User: How can a small protein grip a surface where charged and polar side chains surround a few hydrophobic ones? The target is a GntR family transcriptional regulator, and the design is a 71-residue minibinder.

Target: MLFRVDPASSVPLGDQIAACVRGALADGSAEPGERLPAARELADSLGVNVHTVLRGYQRLREEGLIELRRGRGAVIVPGVAAPDRARLVSRLREAAAEARELGLTEAEFLELARTSLS

Starting binder: MSAEAELDRWRRRAERLAARLGDTPAARRLRRLADRAGALFYEGRPGDPANDRQFARQLRRLKRLVRRLEQ

Predicted complex (target, then binder):
Amino acid sequence: MLFRVDPASSVPLGDQIAACVRGALADGSAEPGERLPAARELADSLGVNVHTVLRGYQRLREEGLIELRRGRGAVIVPGVAAPDRARLVSRLREAAAEARELGLTEAEFLELARTSLS
Amino acid sequence: MSAEAELDRWRRRAERLAARLGDTPAARRLRRLADRAGALFYEGRPGDPANDRQFARQLRRLKRLVRRLEQ
Repeated sequence: MLFRVDPASSVPLGDQIAACVRGALADGSAEPGERLPAARELADSLGVNVHTVLRGYQRLREEGLIELRRGRGAVIVPGVAAPDRARLVSRLREAAAEARELGLTEAEFLELARTSLS
Repeated sequence: MSAEAELDRWRRRAERLAARLGDTPAARRLRRLADRAGALFYEGRPGDPANDRQFARQLRRLKRLVRRLEQ
């Protein structure tokens, strides 16, 4: 898997790294169960701080897209649902960005999500 | 509660607070402290007591900043 970041973008570099993984999983260029690069190796390759890569990996872990283990690196969660979950997360992040532009609070956005599931 | 679960709790709390604060020095400091705590945890050598102490110290710094800014 190849990672690309744009330091000139207004999107934080860690979020760009996470988006690379979601996109690759969604389009099939990365597979469930595939190992991601070690955070230090990726940081060196991209010319970014290791903290930046780990922030991206931690975001993916919170989204249920990777397993991240102390001293053992990151693996894309196994299972056939992972690409669909990556697409869902990407859509949610787009919706969240729109909500911020509209001035919605966190509570208001979460209530829209809750209502949409009922 | 495990150290990983505690890190997750406080990192998420810090992120929510930073988002409410916008692009401010306080929000940037919250993110930096959270990032450093994560790096100490995930890149640390298993069974290294010095690293565990540094992680615990960094997590306490994050907690203190979050609590101060929520007042």

Expert: Burying such groups strips away their water, so the binder must compensate with suitable partners and a close fit. Every structure and binding outcome here is computed, and none is measured. Each round compares a binder variant with the baseline, the best design so far.

User: Would E43L make a stronger or a weaker candidate?

Expert: Stronger, the predictions suggest. Binder E43, on helix 2, lies against target R40, V50 and L54 and forms a salt bridge with R40. Leucine gives up the bridge but keeps those neighbours, probably suiting their hydrocarbon surfaces better. E43L enters the baseline.

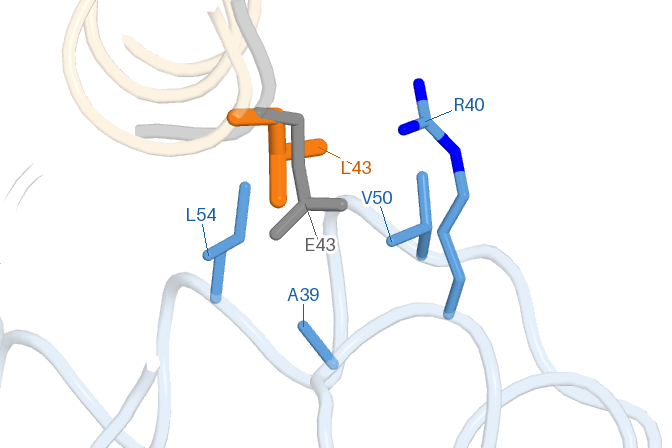
E43L beside target A39, R40, V50 and L54, with the old side chain gray, the new one orange and target residues blue. These views use one predicted model apiece and draw its polar contacts as dashes; the discussion ignores those that don't recur across predictions.

User: Should F41V bind worse than the baseline?

Expert: Yes, it is predicted to bind far worse. Binder F41, on helix 2, rests against target R70 and hydrogen-bonds to it through the backbone. Valine yields no reliable complex, perhaps because it cannot replace a broad ring against arginine. F41 stays.

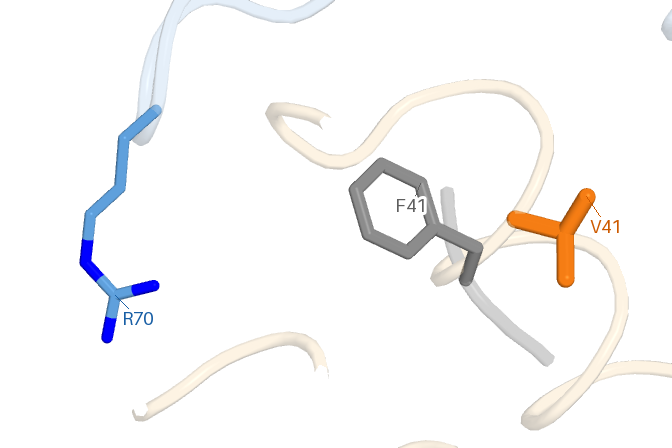
F41V beside target R70.

User: Is R11Y with D35R a gain, a loss or neutral?

Expert: A large predicted loss. Binder R11, on helix 1, pairs with target E62, and binder D35, on helix 2, with target R55. The substitutions remove both complementary charges, and the binder cannot be placed with confidence. Their effects are inseparable here, and neither is kept.

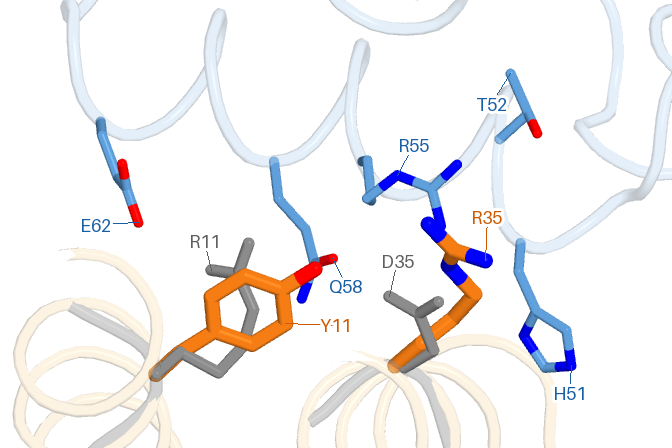
R11Y and D35R laid onto the earlier pose, with target H51, T52, R55, Q58 and E62.

User: Does D35E help or hurt?

Expert: It hurts predicted binding. Binder D35 sits against target H51 while pairing with target R55. Glutamate preserves the charge but gives no dependable pose, suggesting that its extra length fits poorly. D35 stays.

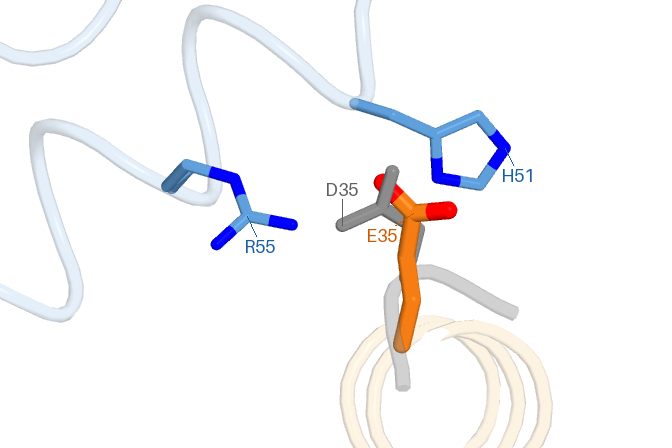
D35E beside target H51 and R55.

User: Does G38S make the binder stickier?

Expert: Yes, stickier as modelled. Binder G38, on helix 2, only grazes target L54 and Q58. Serine reaches Q58 with a hydrogen bond, and replacing flexible glycine may also steady the helix. G38S joins the baseline.

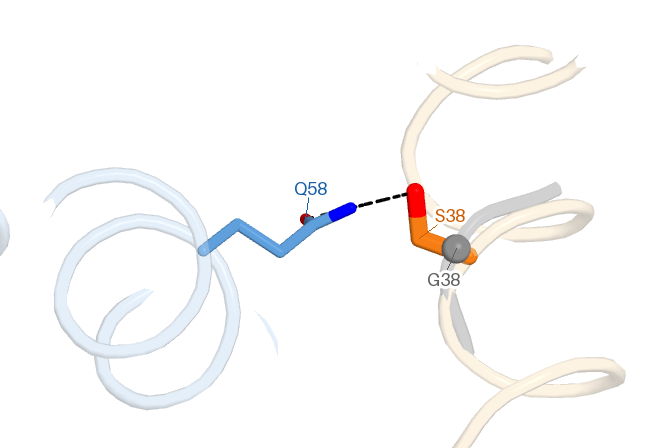
G38S beside target Q58.

User: Can R36P out-bind the baseline?

Expert: No, it is predicted to fall far short. Binder R36 only brushes target H51, so lost contact hardly explains why no convincing complex emerges. Proline lacks a backbone amide hydrogen and probably disrupts helix 2. R36 stays.

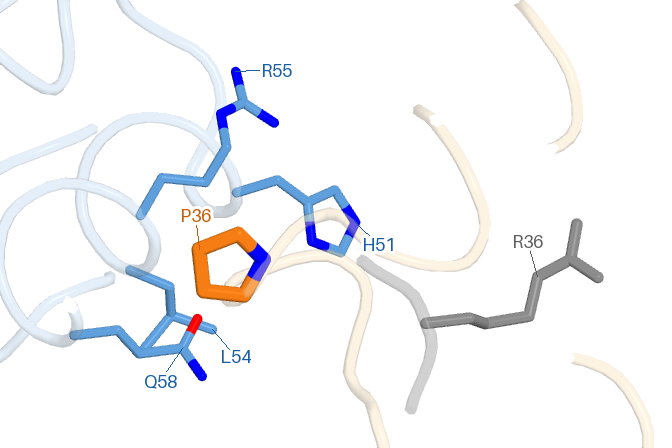
R36P laid onto the earlier pose, with target H51, L54, R55 and Q58.

User: Would D35Y be a stronger or a weaker candidate?

Expert: Much weaker, by prediction. In this baseline, binder D35 has a backbone hydrogen bond to target H51 and a salt bridge to target R55. Tyrosine leaves the pose uncertain, plausibly because it removes the charge and adds bulk. It is dropped.

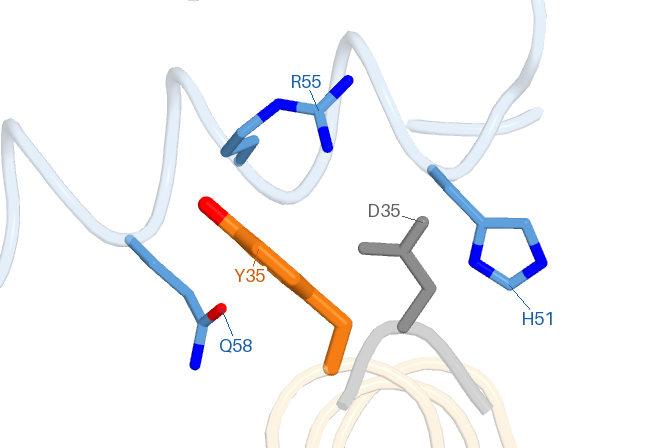
D35Y beside target H51, R55 and Q58.

User: Should we expect R11Q to bind worse than the baseline?

Expert: Yes, far worse in the predictions. Binder R11 leans on target Q58 and pairs with target E62. With glutamine, the binder adopts a different pose, where this residue touches and hydrogen-bonds to target H51. The charge pair may therefore help set the binder's orientation. R11 stays.

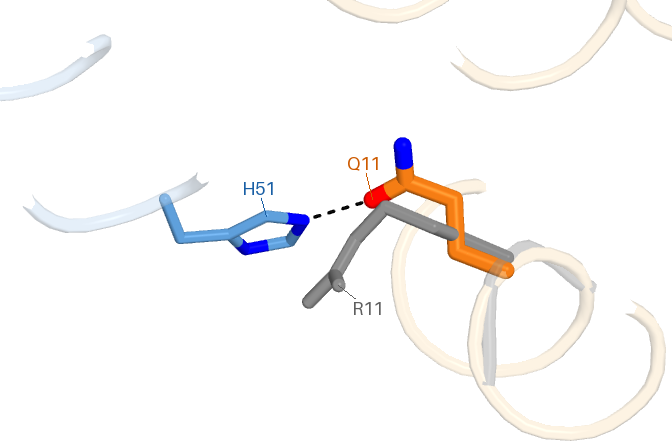
R11Q beside target H51, with the old binder laid onto the new pose.

User: Label D35N as a gain, a loss or neutral.

Expert: A computed loss. Asparagine still touches target H51, but the backbone hydrogen bond to it and the salt bridge to target R55 disappear. Since asparagine roughly preserves size and glutamate preserves charge, this position appears to need both. D35 remains.

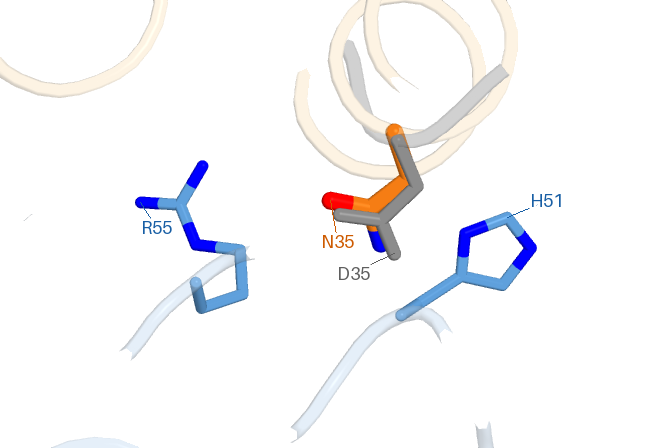
D35N beside target H51 and R55.

User: Does L43Y with D52S help or hurt?

Expert: It hurts badly in the modelling, leaving no trustworthy pose. Binder L43 nestles against target R40 and L54, while binder D52, on helix 3, pairs with target R70. Tyrosine may crowd its patch, and serine cannot form a salt bridge, but either or both could be responsible. Neither is kept.

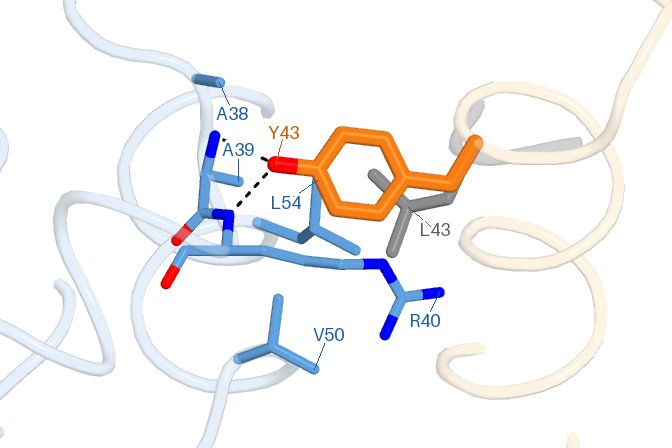
L43Y beside target A38, A39, R40, V50 and L54.

User: Does L43G make the binder stickier?

Expert: No, it is expected to be far less sticky. Glycine loses leucine's hold on target R40 and L54, and binder loop residue P46 loses contact with target G71. An uncovered patch and a looser helix are both plausible causes. L43 stays.

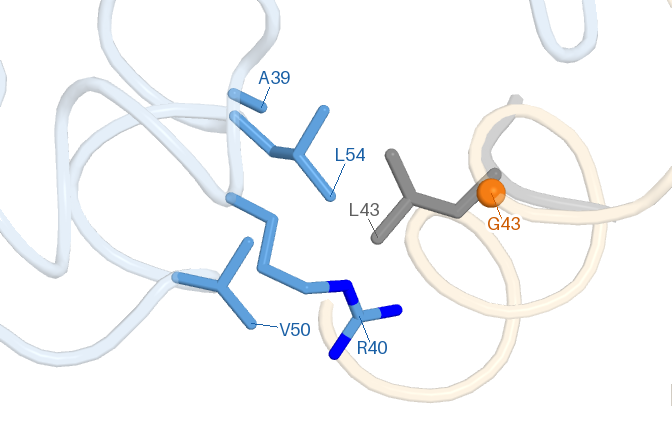
L43G beside target A39, R40, V50 and L54.

User: Can E4P with Y42I out-bind the baseline?

Expert: No, its predicted binding falls far short, with no clear docking arrangement. Binder E4, on helix 1, pairs with target R61. Binder Y42, on helix 2, contacts target Q58 and L68 and hydrogen-bonds to target R61 and, backbone to backbone, G71. Proline removes a charge and isoleucine a ring, so the blame cannot be assigned. Both are dropped.

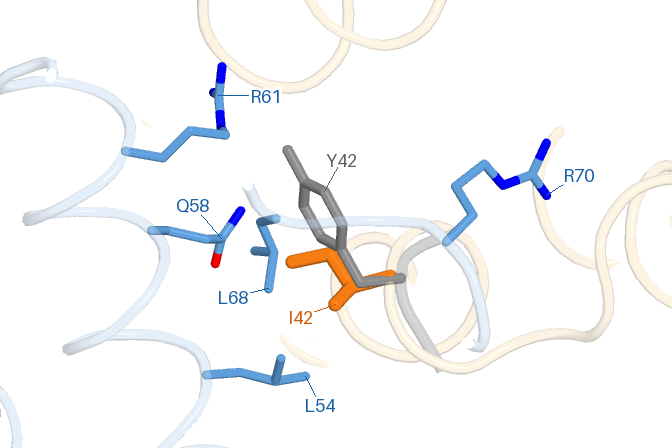
Y42I laid onto the earlier pose, with target L54, Q58, R61, L68 and R70.

User: Would L43E be stronger or weaker?

Expert: Weaker, the modelling suggests. Glutamate restores the salt bridge to target R40 and touches target V50, but loses leucine's packing against target R40 and L54. Again, nonpolar coverage seems worth more here than a charge pair. L43 remains.

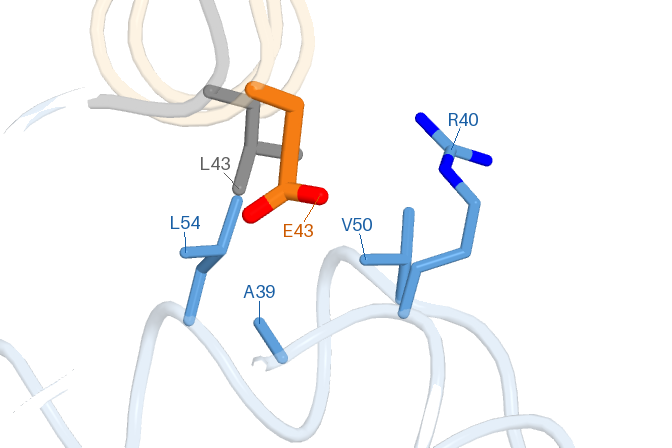
L43E beside target A39, R40, V50 and L54.

User: Should D8N with R31Q bind worse than the baseline?

Expert: No, it is predicted to bind better. Binder D8, on helix 1, pairs with target R61 but sits near the negative target E62. Asparagine avoids that repulsion, hydrogen-bonds to target Q58 and R61, and rests against R61. On helix 2, binder R31 has no lasting contact, while Q31 skims target R55.

Elsewhere, binder E4 loses target R61, binder S38 loses its bond to target Q58, and binder R12 approaches the like-charged target R61. These mixed changes do not fully explain the gain, and neither substitution earns sole credit. Both enter the baseline.

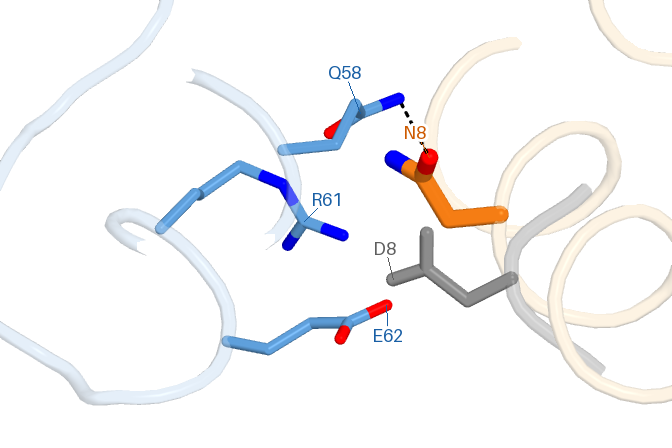
D8N beside target Q58, R61 and E62.

User: Is Y42D a gain, a loss or neutral?

Expert: A large computed loss. Binder Y42 covers target Q58 and L68 and shares a backbone hydrogen bond with target G71. Aspartate gives no credible complex, probably because a short, charged group replaces the ring poorly beside leucine. Y42 stays.

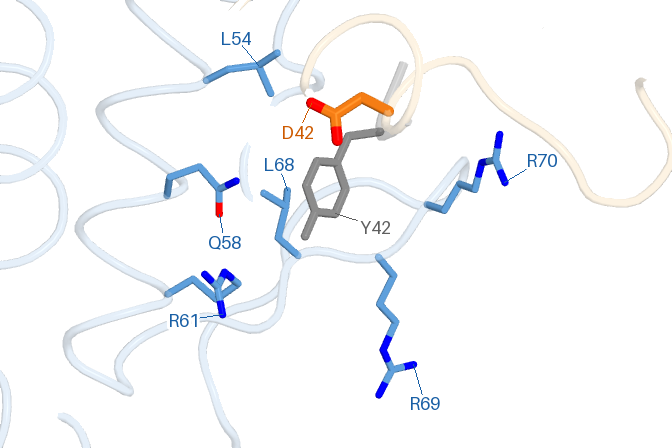
Y42D laid onto the earlier pose, with target L54, Q58, R61, L68, R69 and R70.

User: Does L33A with F41W help or hurt?

Expert: It helps predicted binding. Binder position 33, on helix 2, has no persistent target contact before or after. Binder W41 keeps phenylalanine's packing and backbone hydrogen bond with target R70, and its larger ring may cover that arginine better.

Meanwhile, binder E4 gains a hydrogen bond to the backbone of target R70, binder Q31 settles against target R55, and binder S38 regains its bond to target Q58. Binder Y42 loses its backbone bond to target G71. The improvement belongs to the pair, and both are kept.

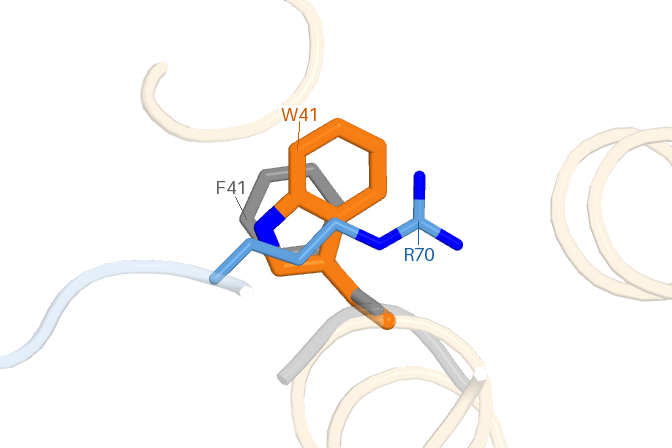
F41W beside target R70.

User: Which design is best overall?

Expert: The one carrying D8N, R31Q, L33A, G38S, F41W and E43L. It has a confidently modelled interface and is predicted to bind far better than the start.

Final binder: MSAEAELNRWRRRAERLAARLGDTPAARRLQRAADRASALWYLGRPGDPANDRQFARQLRRLKRLVRRLEQ

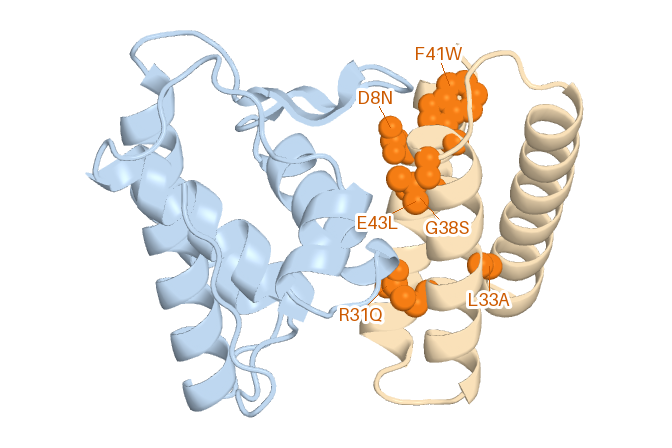
The final complex, with the target pale blue, the binder pale orange and side chains that differ from the start as orange spheres.

User: What does this target want from a binder?

Expert: The predictions favor a helix 2 that combines broad packing with short polar side chains. That means an aromatic ring at binder position 41 against target R70, tyrosine at 42 by target L68, and leucine at 43 over target R40, V50 and L54. Serine at 38 reaches target Q58, and aspartate at 35 appears to have the length and charge for target H51 and R55.

On helix 1, they favor arginine at 11, paired with target E62. Binder N8, Q31, A33 and the choice of tryptophan at 41 are supported only by paired substitutions, as is the salt bridge from binder D52 to target R70.

They disfavor proline within helix 2, small replacements for the aromatic rings, glycine or glutamate at 43, and lengthening or neutralizing D35. Although the site is rich in arginine, adding acids is no general route to better predicted binding.